The target was the MmcQ/YjbR family DNA-binding protein from Brevundimonas.

Target sequence: MTRDEVRALLLSLPGVEDGVSYGEPSFKVAGKFFTWLRPKLDDSIVVHLDNLDERELLIEMDPATFHFTDHYRDHPIVLARIAAVDPVWLKAALERRWRKVAPKRLVKDYDAA

Starting antibody Fv, with heavy (H:) and light (L:) chains each numbered sequentially: VH: QVQLQESGPGLVKPSETLSLTCTVSGFSISGAFIHWVRQAPGKGLEWLGVISGTGLSSYNTPFTSRLTISVDTSKNQFSLKLSSVTAADTAVYYCARSRDRKIDHWGQGTLVTVSS VL: EIVLTQSPDFQSVTPKEKVTITCRASQSVSNYLHWYQQKPDQSPKLLIKHISTLESGIPSRFSGSGSGTDFTLTINSLEAEDAATYYCQQRYRNPGTFGQGTKLEIK

Folding the sequences together gives this model.
């Protein structure tokens, strides 16, 4: 994917708004932190996972796409290189995070559509 | 001593489900991955899929509709099920341990023949 | 998927010869390239990990080299016990593919 495609995917989720954090693109939903893009970390997107075991499987299977830095070691987070990441996988992962962060009314409206 | 041993029926009828068990010992399944690889007679190695010690799995694309890999941590056993088999599924089936993104130990393999 | 092409498919060899086997990837695999030995009627065994690092217990007559897309397994002084089929594998992208194999037989 390109960075613009990832940004469009993020903004397609209801209530997601772009911003900047520490000079890098960040995204919020209803004022709550959603995720951000990390150009400084091999042009990756931060992807929240259910657990550390999921991260280990992703890296076992696809180290071309998935990595992490020491900052994220103990957090259920993986970095996905934008140039390598599969769009279908990324959309599903972002929707899972969005459902956890977004107000319940937005999630209900999304599911009814 | 790291050991992996495959077991299961050597003969399976076409259209039925092939079922195999891999029993492991000599290492903690936590932090390890078990891969399934097969080898048709006289042919090369074909990667089927992988499972973590906690039951997260991933499959090679052609097998996603037919293949299930699972783990029973209480028995140190991993299982493979391949549905709707044909003669093309005749192979030696291996389970193998991966650490640091490389397969470092292999089971001895078990031959499964798909025949009427 | 990344295709690995080995050369040669088969080689008849004499003990004490230097033997070279190549593996070419259809795209870069970084350092996630491994070599396995499979003796007749046995399971594969890891020989060389990450291009050039010998697995514990593997004789020093085995070596690996290469980068990016082109990789080589070398046996500097072949012994009769080295008659086997050799496979390269990439673990850089899913699915982790194997080369088609190179069979070495003793003359």
């Amino acid at each position: 994917m390109t960075r613009d495609e990832v940004r469009a995917l993020l903004l397609s989720l209801p209530g997601v708004e772009d911003g900047v954090s520490y000079g890098e693109p960040s995204f919020k939903v209803a004022g709550k932190f959603f995720t951000w893009l990390r150009p400084k970390l091999d042009d990756s997107i931060v992807v929240h996972l259910d657990n550390l075991d999921e991260r280990e499987l992703l890296i076992e299977m696809d180290p071309a796409t998935f990595h992490f830095t020491d900052h994220y070691r103990d957090h259920p987070i993986v970095l996905a290189r934008i140039a390598a990441v599969d769009p279908v996988w990324l959309k599903a992962a972002l929707e899972r995070r969005w459902r956890k962060v977004a107000p319940k009314r937005l999630v209900k409206d999304y599911d009814a559509a | 001593q790291v050991q992996l041993q495959e077991s299961g029926p050597g003969l399976v009828k076409p259209s039925e489900t092939l079922s195999l068990t891999c029993t492991v010992s000599g290492f903690s399944i936590s932090g390890a991955f078990i891969h399934w690889v097969r080898q048709a007679p006289g042919k090369g190695l074909e990667w089927l899929g992988v499972i973590s010690g906690t039951g997260l799995s991933s499959y090679n694309t052609p097998f996603t509709s037919r293949l299930t890999i699972s783990v029973d941590t209480s028995k140190n056993q991993f299982s493979l099920k391949l549905s709707s088999v044909t003669a093309a599924d005749t192979a030696v089936y291996y389970c193998a341990r991966s650490r640091d993104r490389k397969i470092d130990h292999w089971g001895q393999g078990t031959l499964v023949t798909v025949s009427s | 998927e990344i295709v690995l092409t080995q050369s040669p498919d088969f080689q008849s060899v004499t003990p004490k010869e230097k033997v070279t086997i190549t593996c070419r990837a259809s795209q870069s695999v970084s350092n996630y390239l491994h070599w396995y030995q499979q003796k007749p009627d046995q399971s594969p065994k890891l020989l060389i990990k990450h291009i050039s690092t010998l697995e514990s217990g593997i004789p020093s007559r085995f070596s690996g080299s290469g980068s990016g897309t082109d990789f080589t397994l070398t046996i500097n002084s072949l012994e009769a016990e080295d008659a086997a089929t050799y496979y390269c594998q990439q673990r850089y992208r899913n699915p982790g593919t194997f080369g088609q194999g190179t069979k070495l037989e003793i003359k």

All structures and effects on binding described here were computed by a predictive model, and none was measured in a laboratory.

## Trial 1: L:G96T

The mutation L:G96T in CDR-L3 was predicted to be advantageous and entered the baseline. Neither glycine nor threonine made a lasting contact with the target. Elsewhere, H:Arg101 exchanged a hydrogen bond to the backbone of target Ile59 for packing against that residue. Threonine may have restrained the loop, but the contacts did not explain the gain.

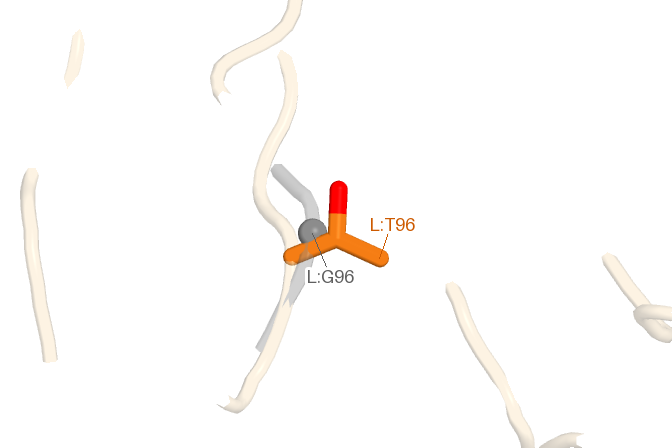
L:G96T, with no target residue near enough to draw; close-ups show the old side chain in gray, the new in orange and target residues in blue. Only one of the repeated predictions is pictured each time, with dashes for its possible hydrogen bonds; some don't hold up in repeat predictions, and the text doesn't count them.

## Trial 2: H:F33I and L:N94G

Combining H:F33I in CDR-H1 with L:N94G in CDR-L3 was computed to be highly unfavorable. In the baseline, H:Phe33 lay against Glu56, Leu57 and Glu60 of a target helix, while L:Asn94 touched target Met61 and Asp62. The variant could not be placed reliably, so its contacts were unknown, although both mutations removed side-chain surface from the interface.

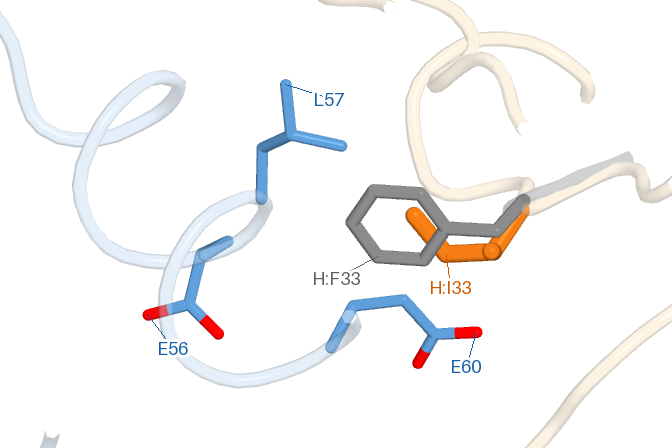
H:F33I superimposed on the baseline pose, beside target Glu56, Leu57 and Glu60.

## Trial 3: L:N94G

On its own, L:N94G was predicted to weaken binding. Glycine kept the main-chain hydrogen bond with target Met61 but lost the packing against Met61 and Asp62, suggesting that the asparagine side chain mattered. The penalty was smaller than in trial 2, implying that H:F33I had added to the damage there.

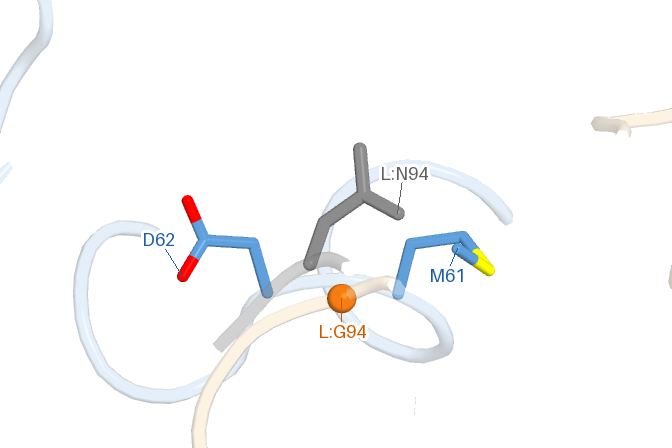
L:N94G beside target Met61 and Asp62.

## Trial 4: H:R101L

The CDR-H3 variant H:R101L was inferior by the score. Arginine had rested against target Ile59 and Pro63, and leucine touched both, along with Glu60. Losing a positive charge near an acidic surface might have carried a cost in this setting, but the contacts alone did not account for the result.

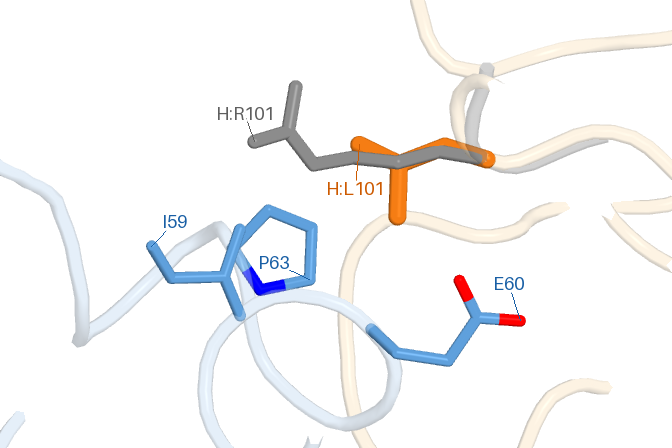
H:R101L with target Ile59, Glu60 and Pro63.

## Trial 5: H:T54R and L:R93D

Together, H:T54R in CDR-H2 and L:R93D in CDR-L3 were predicted to destabilize the complex severely. H:Thr54 had hydrogen-bonded to target Asp53. L:Arg93 had formed a salt bridge with target Asp62, touched Ala64, and hydrogen-bonded to Thr65 and the Ala84 backbone. No dependable pose emerged for the variant. An aspartate facing Asp62 would plausibly be repelled, though the bulky new arginine could also have contributed.

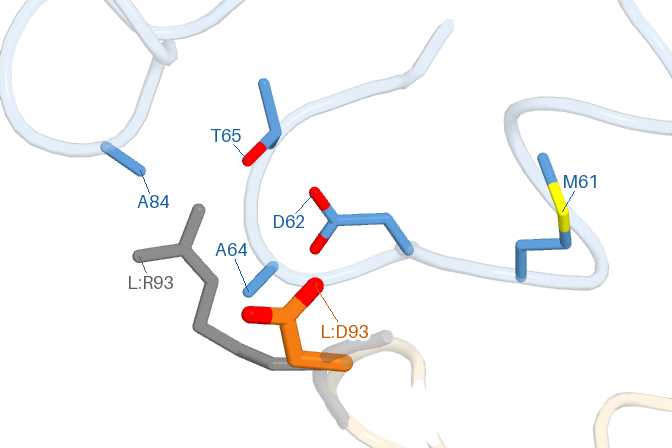
L:R93D overlaid on the baseline pose, near target Asp62, Ala64, Thr65 and Ala84.

## Trial 6: H:R101K and L:Y92H

Pairing H:R101K with the CDR-L3 mutation L:Y92H was predicted to be very damaging. Lysine preserved the charge and the contact with target Ile59 but lost Pro63. Histidine retained both the packing and the main-chain hydrogen bond that tyrosine had made with target Ala64. Such modest changes left the size of the penalty unexplained.

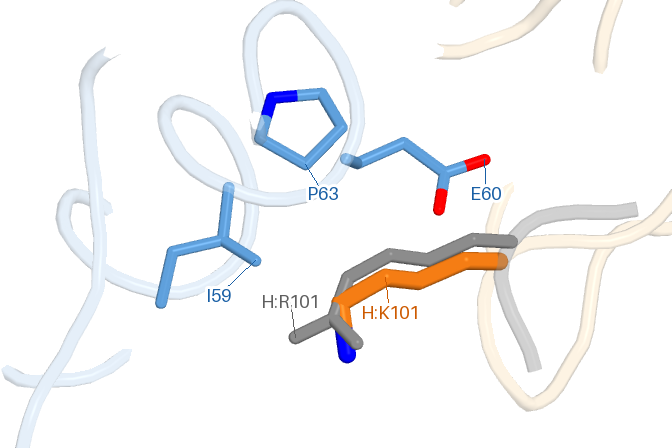
H:R101K with target Ile59, Glu60 and Pro63.

## Trial 7: H:T54S

The mutation H:T54S was predicted to be tolerated, with essentially no change, and the baseline kept threonine. Both residues touched target Asp53 and hydrogen-bonded to it. A small hydroxyl-bearing side chain apparently suited this carboxylate, with or without the methyl group.

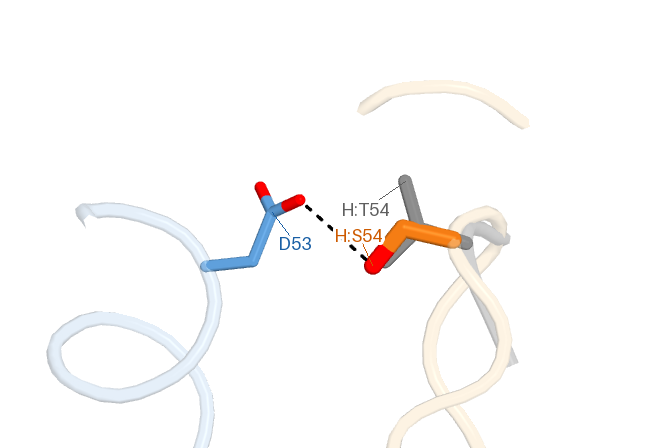
H:T54S next to target Asp53.

## Trial 8: H:L56Y and L:R91E

A variant carrying H:L56Y in CDR-H2 and L:R91E in CDR-L3 was far inferior by the score. H:Leu56 had leaned on target Asp53 and Glu54, and L:Arg91 had formed a salt bridge with target Glu60. The new binding geometry was uncertain. Charge reversal opposite Glu60 was a likely cause, but its effect could not be separated from that of the larger tyrosine.

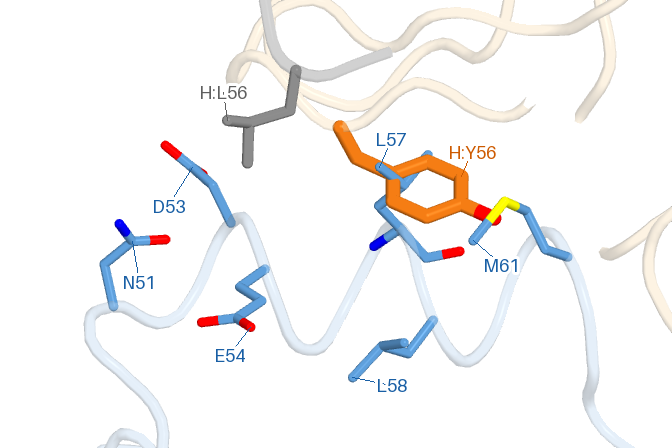
H:L56Y superimposed on the baseline pose, among target residues including Asp53, Glu54 and Leu57.

## Trial 9: H:H35E and H:S57F

Introducing H:H35E in CDR-H1 and H:S57F in CDR-H2 was predicted to weaken binding greatly. H:His35 had hydrogen-bonded to target Glu60, whereas H:Ser57 only grazed target Leu57. The model found no convincing arrangement for this variant. Another acid beside Glu60 could have been repelled, and phenylalanine may have been too large for its site.

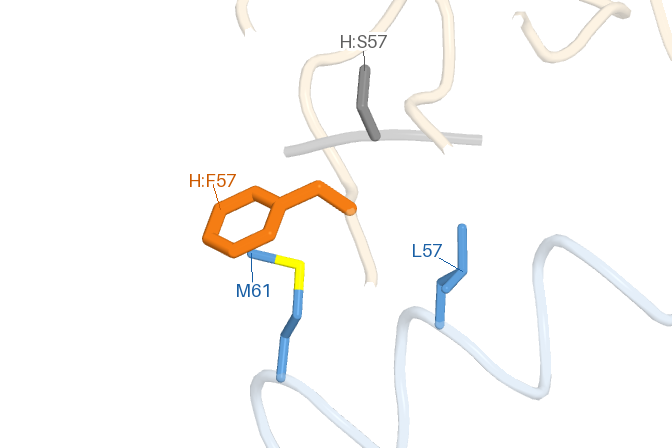
H:S57F near target Leu57 and Met61.

## Trial 10: H:L56R and L:R93M

The combination of H:L56R and L:R93M was computed to be unfavorable. H:Arg56 met target Leu57 in place of Asp53 and Glu54. L:Met93 still touched target Ala64 but lacked arginine's salt bridge and hydrogen bonds. The binder also shifted: H:Phe33 and L:Asn94 gained contacts, while H:Thr54, L:Tyr32 and L:Tyr92 lost their packing against target Asp53, Pro63 and Ala64, respectively. Either mutation could have driven the rearrangement.

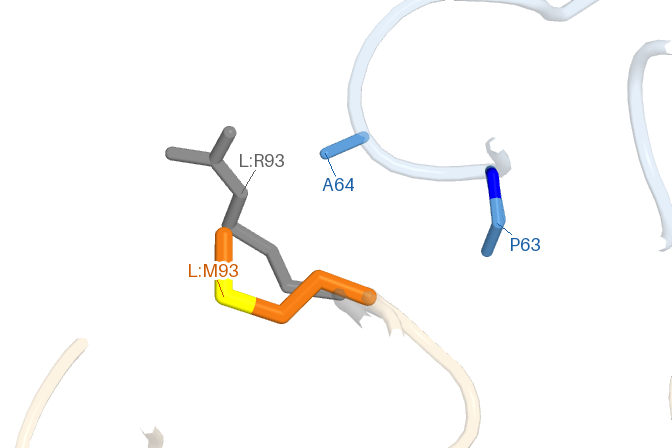
L:R93M by target Pro63 and Ala64, with the baseline binder overlaid on the variant's pose.

## Trial 11: H:F33V and H:T54N

Marked destabilization of the complex was predicted for H:F33V with H:T54N. The variant's placement was too uncertain to assign contacts. Valine probably could not cover target Glu56, Leu57 and Glu60 as the phenyl ring had, and asparagine may also have disturbed the hydrogen bond to target Asp53.

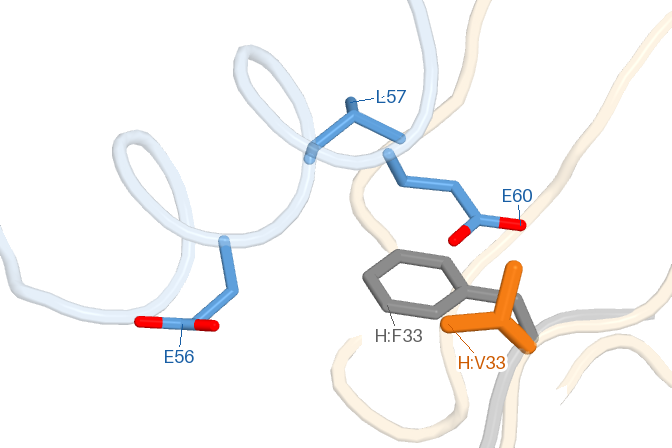
H:F33V mapped onto the baseline pose, with target Glu56, Leu57 and Glu60.

## Trial 12: H:S57T and H:S58G

The adjacent CDR-H2 mutations H:S57T and H:S58G were predicted to strengthen binding, and both joined the baseline. Threonine, like serine, only brushed target Leu57. Glycine gave up the packing of H:Ser58 against target Met61, keeping just a marginal touch there and at Leu57.

Farther away, H:His35 gained packing against target Glu60 and the L:Asn94 backbone gained a hydrogen bond to target Asp62, while H:Arg101 lost touch with target Pro63. The pair may have let the helix settle differently, but neither mutation could be credited alone.

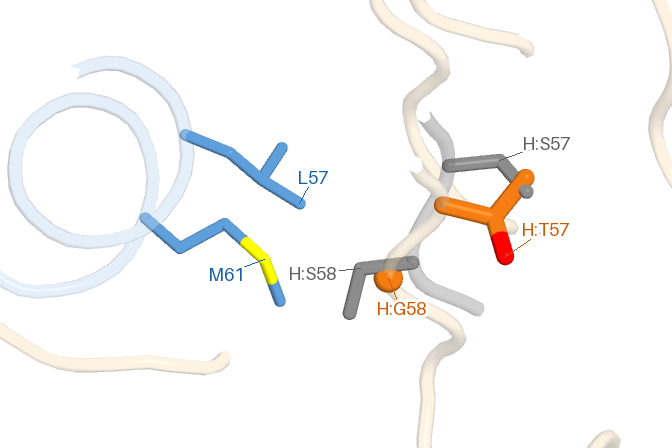
H:S57T and H:S58G beside target Leu57 and Met61.

## Trial 13: H:F33I and L:N94G

Applied to the updated baseline, H:F33I and L:N94G were computed to be strongly unfavorable. Isoleucine reached target Glu56 and Glu60 but not Leu57, which now met H:Val50. Glycine retained only the main-chain hydrogen bond with target Met61, and L:Arg91 lost its bond to the backbone of target Glu60. The smaller residues appeared to loosen the fit around the helix.

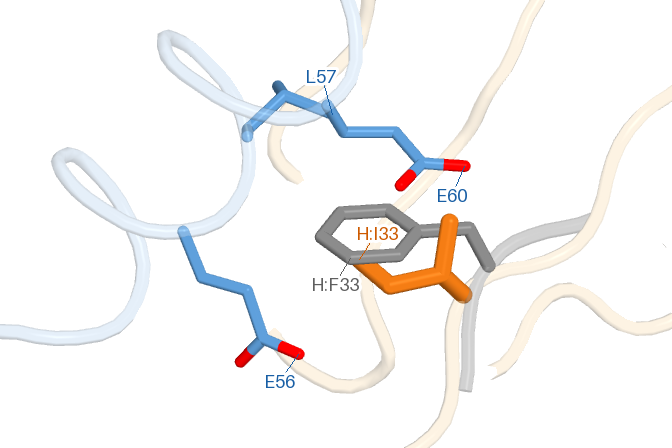
H:F33I facing target Glu56, Leu57 and Glu60.

## Trial 14: L:N94G

The single mutation L:N94G was predicted to be damaging on this baseline too. Its backbone hydrogen bonds to target Met61 and Asp62 survived, but packing against both disappeared, again pointing to a role for the side chain. Glycine's flexibility may have added a cost. The heavier penalty in trial 13 supported a contribution from the H:Phe33 ring.

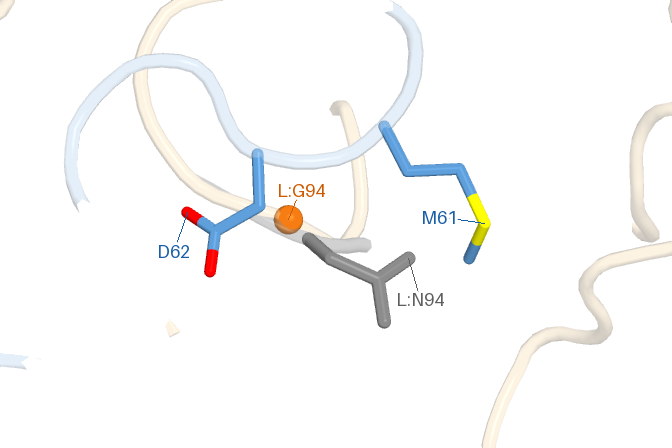
L:N94G alongside target Met61 and Asp62.

## Trial 15: H:F33N and H:Y59L

With H:F33N and the CDR-H2 mutation H:Y59L, the design was much inferior by the score. Asparagine touched and hydrogen-bonded to target Glu60 but lost Glu56 and Leu57, and leucine lost tyrosine's faint contact with target Met61. Although H:Val50 and H:Arg101 gained packing, H:His35 lost it, and L:Arg91 and L:Asn94 gave up hydrogen bonds. A new polar contact seemed a poor substitute for the phenyl ring, though H:Y59L may have shared the blame.

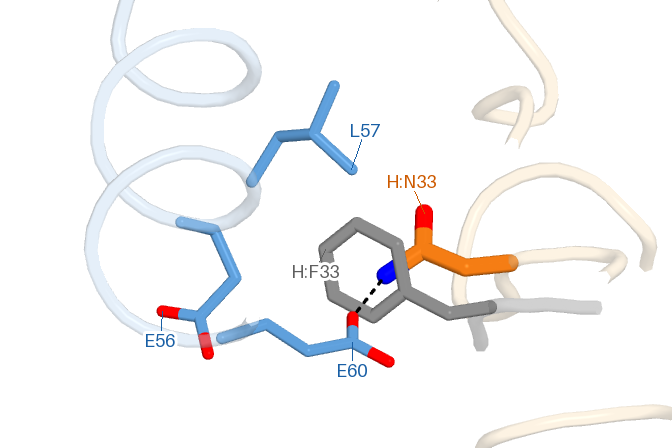
H:F33N with target Glu56, Leu57 and Glu60.

## Trial 16: H:R101L and H:K102S

The CDR-H3 pair H:R101L and H:K102S was predicted to stabilize the complex and was carried forward. Arginine had touched target Ile59, whereas leucine lay against Glu60 and Pro63, whose ring suits a nonpolar partner. Neither H:Lys102 nor H:Ser102 contacted the target consistently, and H:His35 lost its packing against Glu60.

Because H:R101L alone had been inferior in trial 4, its value appeared to depend on context, either the neighboring serine or the CDR-H2 mutations acquired since.

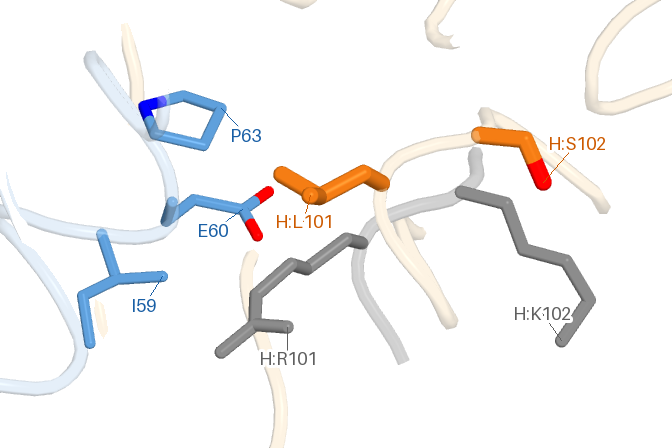
H:R101L and H:K102S near target Ile59, Glu60 and Pro63.

## Trial 17: H:T54Y and H:L101R

Combining H:T54Y with the reversion H:L101R was predicted to weaken binding, so the baseline stood. Tyrosine still touched target Asp53 but made no hydrogen bond to it. Arginine traded leucine's packing for contact with target Ile59 and salt bridges to Glu56 and Glu60. These ion pairs apparently did not offset the losses, perhaps because charged groups are costly to strip of water, but the two mutations were not separated.

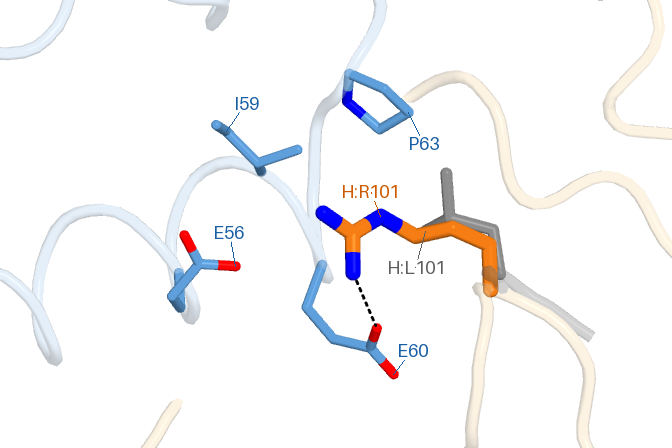
H:L101R among target Glu56, Ile59, Glu60 and Pro63.

## The design and its target

The best design of the series came from trial 16 and was far superior to the start by the score, with a confidently modelled interface. It carried H:S57T, H:S58G, H:R101L, H:K102S and L:G96T.

Final sequence: VH: QVQLQESGPGLVKPSETLSLTCTVSGFSISGAFIHWVRQAPGKGLEWLGVISGTGLTGYNTPFTSRLTISVDTSKNQFSLKLSSVTAADTAVYYCARSRDLSIDHWGQGTLVTVSS VL: EIVLTQSPDFQSVTPKEKVTITCRASQSVSNYLHWYQQKPDQSPKLLIKHISTLESGIPSRFSGSGSGTDFTLTINSLEAEDAATYYCQQRYRNPTTFGQGTKLEIK

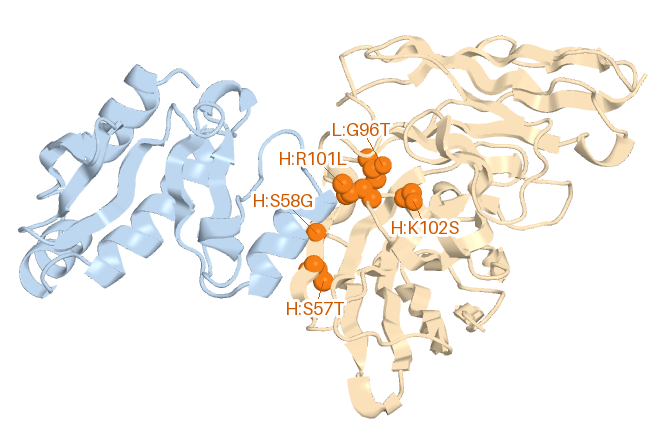
The whole final complex, with the target in pale blue, the binder in pale orange and side chains that differ from the start as orange spheres.

The predictions favored a binder that surrounded target Glu60 with a cation, L:Arg91, and the hydrogen-bond donors H:His35 and H:Ser98, while the aromatic H:Phe33 covered the helix. Further along that helix, they favored a small hydroxyl residue at H:54 for Asp53, with nonpolar H:Leu56 against Asp53 and Glu54 and H:Val50 against Met61.

Where the target helix gave way to a loop, the preferred design used both the backbone and the side chain of L:Asn94 at Met61 and Asp62. It set L:Tyr32 and H:Leu101 against Pro63, and L:Tyr92 and L:Arg93 against Ala64. Leucine at H:101 was favored only in the company of H:Ser102, H:Thr57 and H:Gly58, which, like L:Thr96, made little or no contact themselves.

The predictions argued against glycine at L:94. On the evidence of paired mutations, they also disfavored smaller, nonaromatic residues at H:33 and acidic residues at H:35, L:91 or L:93, facing the target's own carboxylates.